The target is a histidine kinase/HSP90-like ATPase domain-containing protein from Croceicoccus, possibly just one domain of it.

Target sequence: MSFAADPQISVPATLLAVRDLSDFLRDRCLAAGIDEGAAMELDLALVEAANNIVQHGLEGAGDKIGLSLELTDEIATLVLTDGGPPASADLFTADAAAPDPLAESGRGMMIIQKCVDSVDYDSEGGVNRLTLTKRLLSA

Starting minibinder, 65 residues: PSEEFRRYEREFMDLLEEFLETGDEEVLERMAELVERGREDEDFYNSADVKVDGLTDYVEKMRRR

Co-folded model of the target and the binder:
């Protein structure tokens, strides 16, 4: 019996390395037989979330982003981790009132919410954890 | 990033949000046209923030469906 059931990867916290996370996700979705449309939405949410982590915590990010996947027939769960400073509560909440009207760059959270069913953010013990969950429906 | 690129990125994100809300194939075609305009200016696109690169990949895959 194996204790390492969930695939995971860790990459530098750079915009360039986000592509490695995307490749990892795409490979695992293909192997799990996940619908291409669902996989593309998961990828879109991953890219946007990872970009936000890099851009908001680059100087204090702890240099790495971790990605853990749990992919079943019914649910896909993505967990992103980093060791940077805690994100603003507004960045990953469902409250659309959070975006600064002058910035115009706060649309990433809306995109994520359109692609997955739930977004959960936790910052504890020096580790930030963003959990994205999508129910997988029969096409 | 230049003001031209920031406007491009903003317009792309507006269209992406609309497409995700509506599924309207006309919006998808407008996104594809915008992406092609950006790519025609190779110096502009290659010098710009690579953040949108993964997002434009989504557009291309959806058009092929």
């Amino acid at each position: 019996m194996s204790f390492a059931a969930d695939p995971q990867i860790s990459v530098p916290a750079t915009l360039l390395a986000v592509r490695d996370l995307s490749d990892f996700l795409r490979d695992r979705c293909l192997a799990a037989g996940i619908d291409e449309g669902a996989a593309m939405e998961l990828d879109l949410a991953l890219v946007e979330a990872a970009n936000n982590i890099v851009q908001h915590g680059l100087e204090g990010a702890g240099d790495k982003i971790g990605l853990s996947l749990e992919l079943t027939d019914e649910i896909a769960t993505l967990v992103l981790t980093d060791g940077g400073p805690p994100a603003s509560a507004d960045l990953f909440t469902a409250d659309a009132a959070a975006p600064d009207p002058l910035a115009e760059s706060g649309r990433g959270m809306m995109i994520i919410q359109k692609c997955v069913d739930s977004v959960d953010y936790d910052s504890e013990g020096g580790v930030n954890r963003l959990t994205l969950t999508k129910r997988l429906l029969s096409a | 990033p230049s003001e031209e690129f920031r406007r491009y990125e903003r317009e792309f994100m507006d269209l992406l949000e609309e497409f995700l809300e509506t599924g309207d194939e006309e919006v998808l075609e407008r996104m594809a046209e915008l992406v092609e305009r950006g790519r025609e200016d190779e110096d502009f696109y290659n010098s710009a923030d690579v953040k949108v690169d993964g997002l434009t990949d989504y557009v291309e895959k959806m058009r092929r469906r």

Every structure and binding outcome here comes from computation, not measurement.

Would we expect the binder's Leu20→Asn mutant to bind less well than the starting design, our current lead?

Result: Yes, weaker binding is predicted. Leu20, in helix 1, packs against target Leu44 and Ile111. The mutant has no reliable pose, but a small polar amide probably suits that greasy patch poorly.

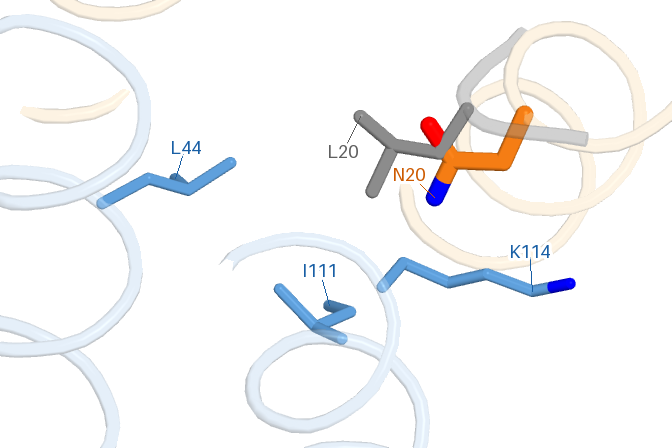
Leu20→Asn laid onto the lead's pose, with the old side chain gray, the new one orange, and target Leu44, Ile111 and Lys114 blue. In every panel, a dashed line is a polar contact in that particular model; some don't hold up in repeat predictions, and the text doesn't count them.

Does the mutant with Asp49→Asn and Tyr58→Gln bind more tightly than the current lead?

Result: No, less tightly, by prediction. In helix 3, Asp49 only grazes target Leu15 and Gln55, while Tyr58 rests on Met40 and Leu44. Losing the ring may cost more, but the mutations arrive together and their new contacts are uncertain.

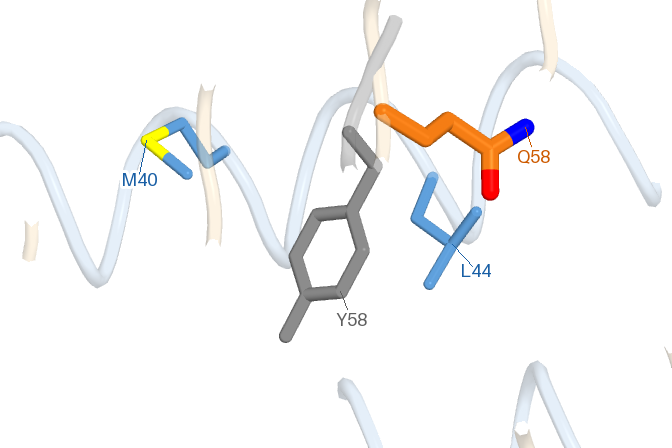
Tyr58→Gln on the lead's pose, near target Met40 and Leu44.

Is binding diminished by Leu20→His with Met62→Lys?

Result: Yes, predicted binding falls. Leu20 covers target Leu44 and Ile111, and Met62 in helix 3 touches Met40. No trustworthy pose emerges, though either mutation could suffer from putting polarity against nonpolar surface.

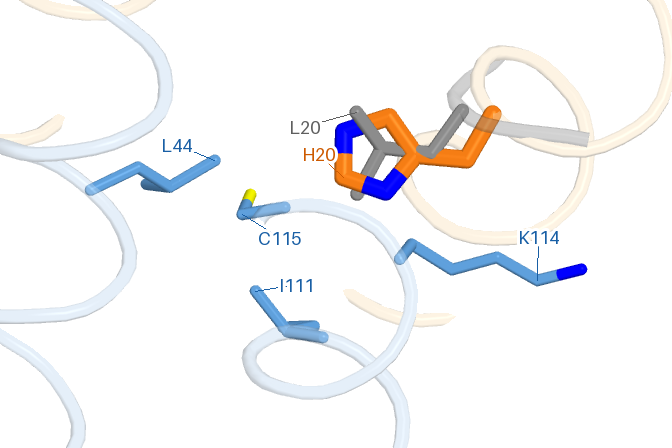
Leu20→His on the lead's pose, near target Leu44 and Ile111.

Will the target be bound less tightly after Val50→Pro?

Result: No, about as tightly in the prediction, so the lead stays. Val50 leans on target Leu15. Proline often disrupts helices, and with its placement uncertain, the contacts don't explain the tie.

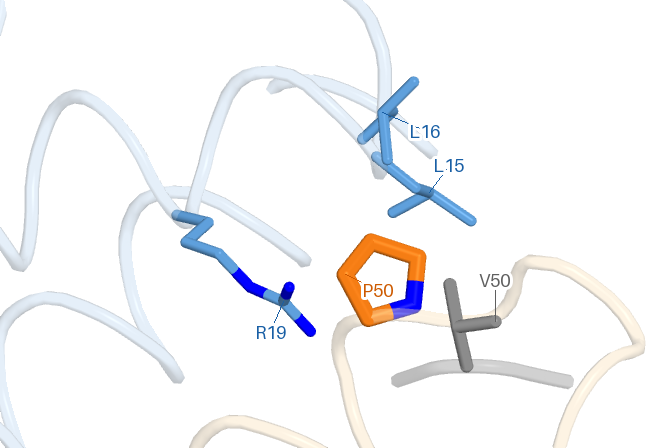
Val50→Pro beside target Leu15, Leu16 and Arg19.

Should Asp14→Gly with Leu55→Tyr count as a downgrade?

Result: Yes, a predicted downgrade. Binder Asp14 forms a salt bridge with target Arg107, and binder Leu55 packs on Leu44 and Val47. Glycine removes the charge and may loosen helix 1, while tyrosine may crowd the interface. The pose is too doubtful to say which matters.

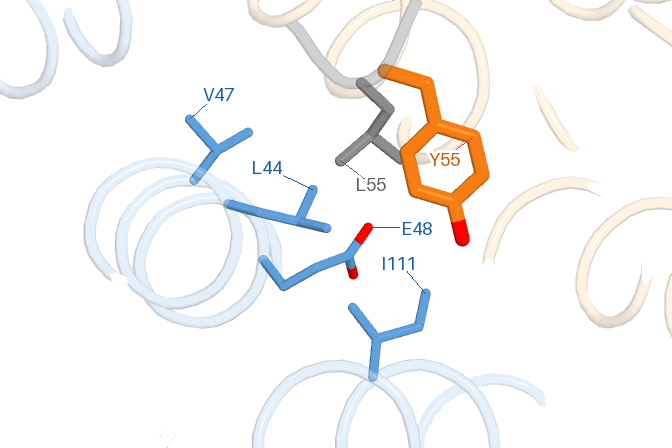
Leu55→Tyr beside target Leu44 and Val47.

Will Lys51→Tyr with Tyr58→Leu let the binder engage the target more strongly?

Result: No, weaker engagement is expected. Binder Lys51 hydrogen-bonds with target Asn51 and Gln55, and Tyr58 lies against Met40 and Leu44. Both sets of contacts are at risk, but the mutant can't be placed reliably, and neither mutation can be blamed alone.

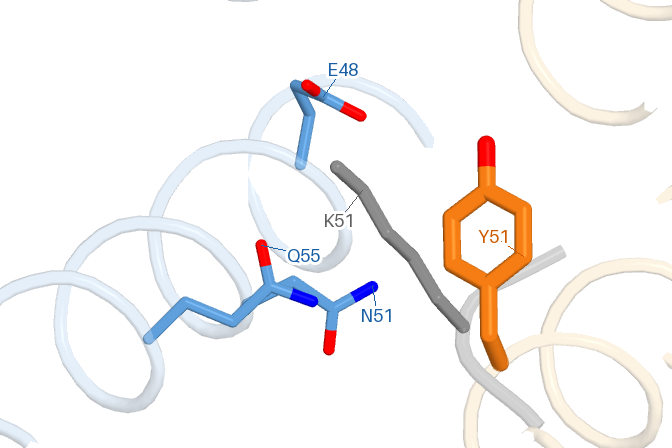
Lys51→Tyr near target Glu48, Asn51 and Gln55.

Would we expect the Lys51→Phe mutant to bind less well than the current lead?

Result: No, far better binding is predicted, and it becomes the lead. Lysine's hydrogen bonds to target Asn51 and Gln55 give way to a ring packed against Leu44, Val47 and Glu48. The binder shifts: its Asp43 and Asn46 reach target Leu15, and Asn46 also meets Leu16. Binder Glu17, Glu21 and Tyr58 lose their packing on Met110, Lys114 and Leu44, respectively. Burying the ring on this largely nonpolar surface probably outweighs those losses.

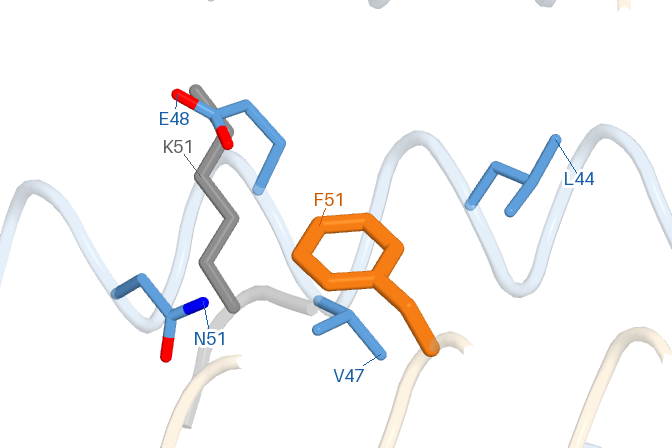
Lys51→Phe near target Leu44, Val47 and Glu48, with the old binder laid onto the new pose.

Does Asp49→Asn alone make the binder hold more tightly?

Result: No, far less tightly, by prediction. In the shifted pose, Asp49 forms a salt bridge with target Arg19. The mutant's contacts are unresolved, but asparagine has nearly the same shape, which suggests that the charge matters.

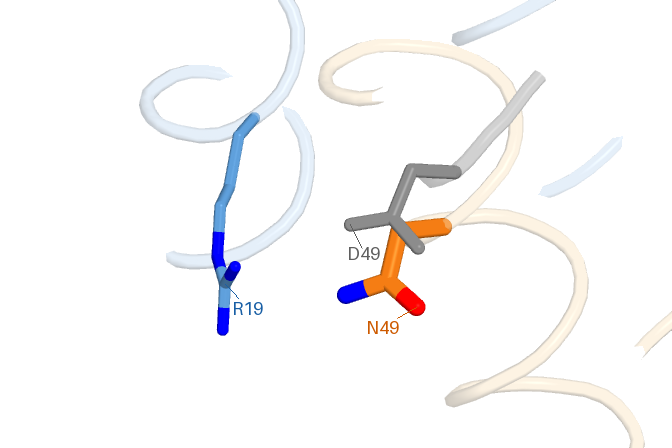
Asp49→Asn beside target Arg19.

Is binding diminished in the Lys61→Pro mutant?

Result: Yes, predicted binding drops sharply. Lys61, late in helix 3, makes a salt bridge with target Glu36. Proline cannot form that pair and may distort the helix, though there is no dependable pose to check.

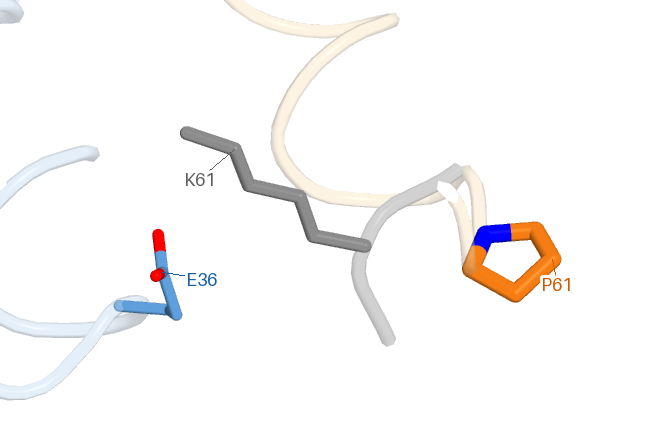
Lys61→Pro on the lead's pose, near target Glu36.

Will the target be bound less tightly after Glu17→Lys?

Result: Yes, much less tightly in the prediction. Glu17 in helix 1 pairs with target Arg107. Where the lysine ends up is unclear, but reversing the charge plausibly turns attraction into repulsion.

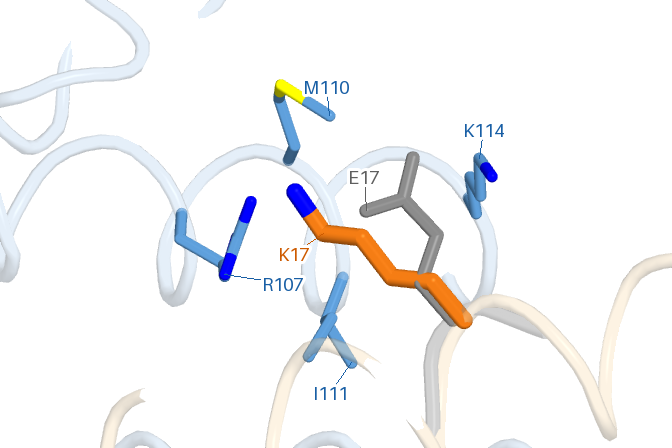
Glu17→Lys on the lead's pose, near target Arg107 and Lys114.

Should Val50→Gln count as a downgrade?

Result: Yes, a large predicted downgrade. Val50 now tucks against target Arg19 and Val47. The mutant has no settled pose, but a longer, polar side chain may fit badly here. That would square with compact, nonpolar proline being tolerated in the earlier lead.

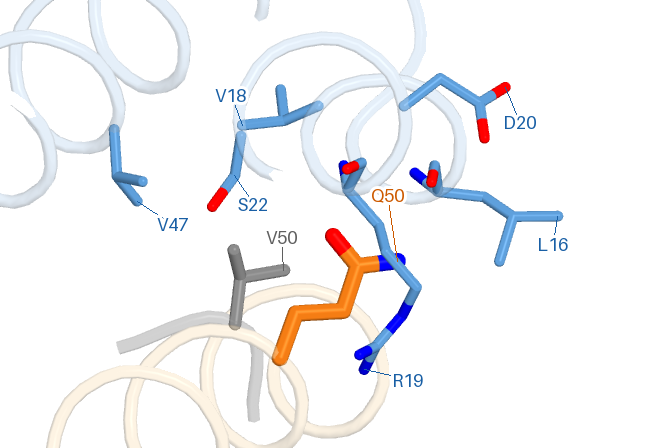
Val50→Gln on the lead's pose, near target Arg19 and Val47.

Will Phe51→Trp let the binder engage the target more strongly?

Result: No, weaker engagement is expected. Tryptophan keeps the packing on target Leu44, Val47 and Glu48 and adds a hydrogen bond to Leu44's backbone. However, binder Asn46 leaves target Leu16, and binder Asp57 loses its salt bridge with Arg26. The larger ring may nudge helix 3 out of place.

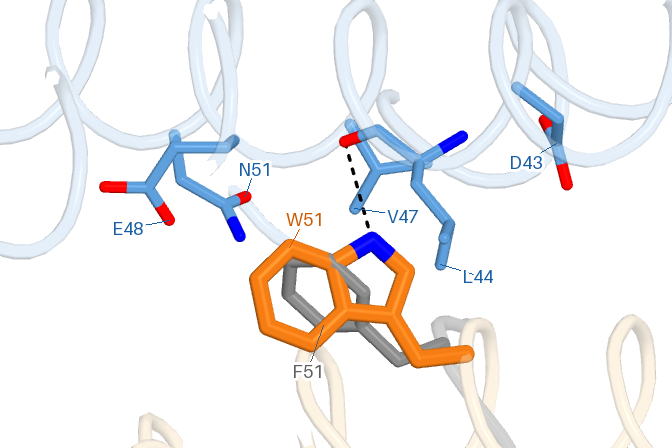
Phe51→Trp against target Leu44, Val47 and Glu48.

Would we expect Ser47→Asn with Phe51→Tyr to bind less well than the current lead?

Result: No, comparable binding is predicted, and the lead stays. Binder position 47 trades packing on target Leu15 for a hydrogen bond to Asn51. Tyrosine still covers Leu44 and Val47 and adds hydrogen bonds to Glu48 and Asn51. Binder Phe5 replaces Asn46 in touching Leu15. The gains and losses appear to cancel, and tyrosine looks acceptable at 51, at least in this pairing.

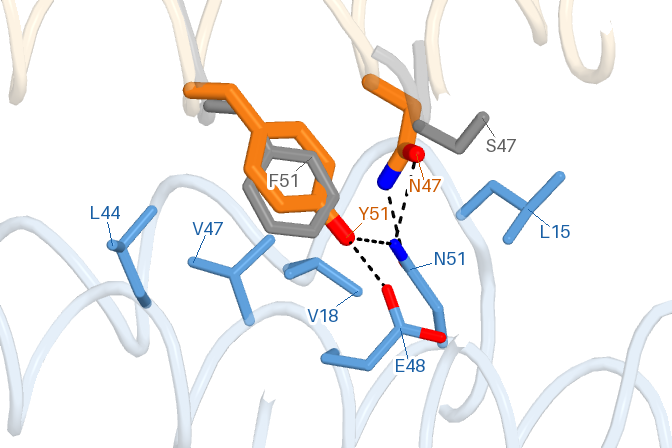
Phe51→Tyr and Ser47→Asn near target Leu15, Leu44, Glu48 and Asn51.

Does the mutant with Glu17→Ala and Lys61→Arg bind more tightly?

Result: No, far less tightly, by prediction. In the lead, these residues form salt bridges with target Arg107 and Glu36, respectively. Alanine removes a charge while arginine keeps one, so position 17 is the likelier cause. Neither mutation is tested alone, and the pose is uncertain.

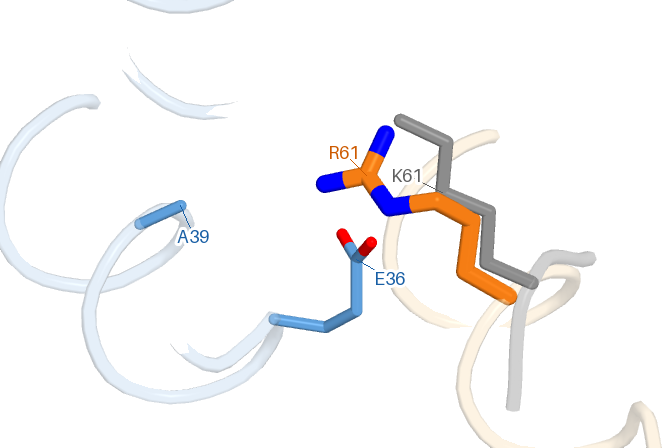
Lys61→Arg on the lead's pose, near target Glu36.

Is binding diminished by Arg6→Tyr with Arg65→Lys?

Result: Yes, predicted binding is greatly diminished. Arg6 in helix 1 pairs with target Glu104, and Arg65 at the binder's tail pairs with Glu36. Tyrosine gives up the first bridge, and lysine may not reproduce the second. Without a credible pose, both remain suspects.

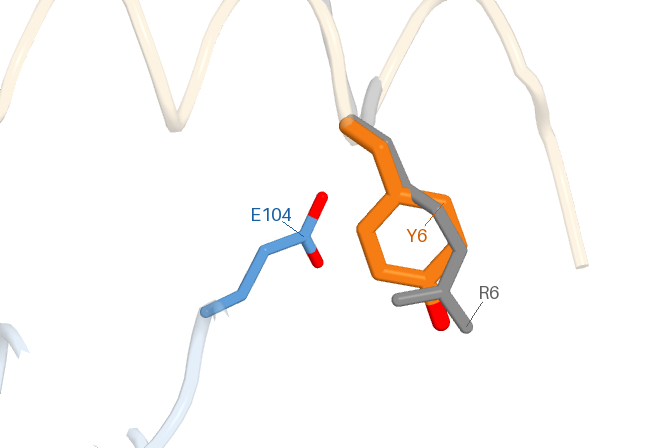
Arg6→Tyr on the lead's pose, near target Glu104.

Will the target be bound less tightly after Asp49→Leu with Phe51→Leu?

Result: Yes, much less tightly in the prediction. The mutant lacks both the charge that meets target Arg19 and the ring that covers Leu44 and Val47. Its own contacts are unknown. Neutralizing Asp49 was already costly alone, so this says little about leucine at 51.

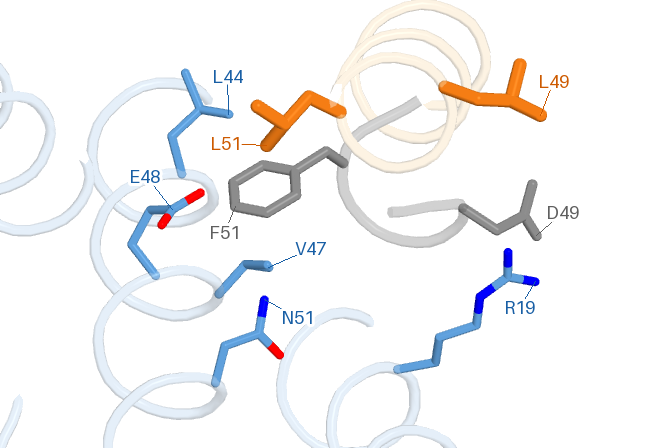
Phe51→Leu and Asp49→Leu near target Arg19, Leu44 and Val47.

Should Arg10→Ala count as a downgrade?

Result: No, it is a predicted upgrade and becomes the lead. Arg10 in helix 1 only brushes target Arg107, whereas Ala10 makes a backbone hydrogen bond with it. Binder Ser47 also gains a backbone hydrogen bond to target Asn51. Removing a bulky positive side chain probably lets the target's arginine come closer.

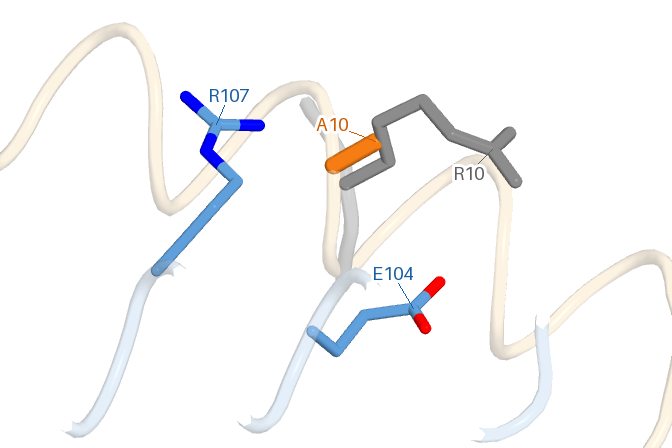
Arg10→Ala near target Glu104 and Arg107.

Will Glu9→Tyr with Met13→Gln let the binder engage the target more strongly?

Result: Yes, stronger engagement is expected, and both mutations are kept. Glu9 sits near the like-charged target Glu104, whereas Tyr9 packs on Glu48 and hydrogen-bonds with it and Asn51. Gln13 keeps methionine's packing on Arg107, adds Ile111 and also hydrogen-bonds with Glu48. Binder Phe5, Leu16 and Glu17 gain packing on target Gln55, Leu44 and Lys114, respectively, while Ser47 leaves Leu15. Less repulsion and better polar pairing may both help, but the credit can't be divided.

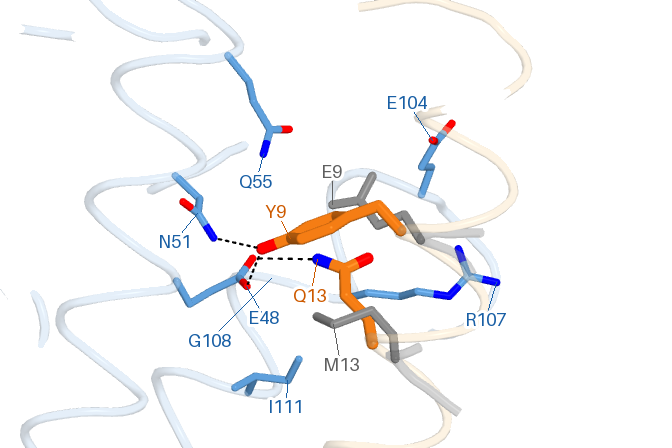
Met13→Gln and Glu9→Tyr near target Glu48, Asn51, Glu104, Arg107 and Ile111.

The best design overall carries Glu9→Tyr, Arg10→Ala, Met13→Gln and Lys51→Phe. Its interface is modelled with confidence, and its predicted binding is far better than the start's.

Final sequence: PSEEFRRYYAEFQDLLEEFLETGDEEVLERMAELVERGREDEDFYNSADVFVDGLTDYVEKMRRR

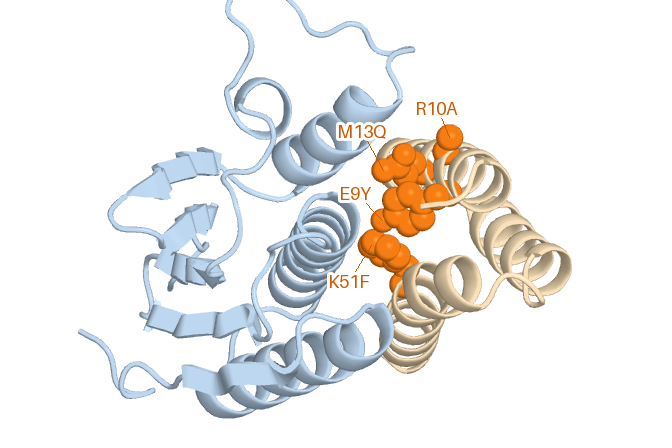
The final complex, with the target pale blue, the binder pale orange and the changed side chains as orange spheres.

The predictions favor a nonpolar center, with binder helices 1 and 3 covering the surface around target Leu44, Val47 and Ile111. Binder position 51 wants a ring the size of phenylalanine, and position 50 something compact and nonpolar. The leucines at 16, 20 and 55 and the tyrosine at 58 complete the packing.

Around that center, they favor matching charges. Binder Asp49 and Asp53 meet target Arg19, Asp14 meets Arg107, Glu21 meets Lys114 and Asp57 meets Arg26. Glu17 is worth keeping near the target's basic residues, as are Arg6 by Glu104 and Lys61 by Glu36. A small residue at binder position 10 suits Arg107, and neutral hydrogen-bonding side chains at 9 and 13 together suit Glu48 and Asn51.

They disfavor polar replacements for Leu20 or Val50, loss of the acid at 49, a positive charge at 17, tryptophan at 51 and proline at 61.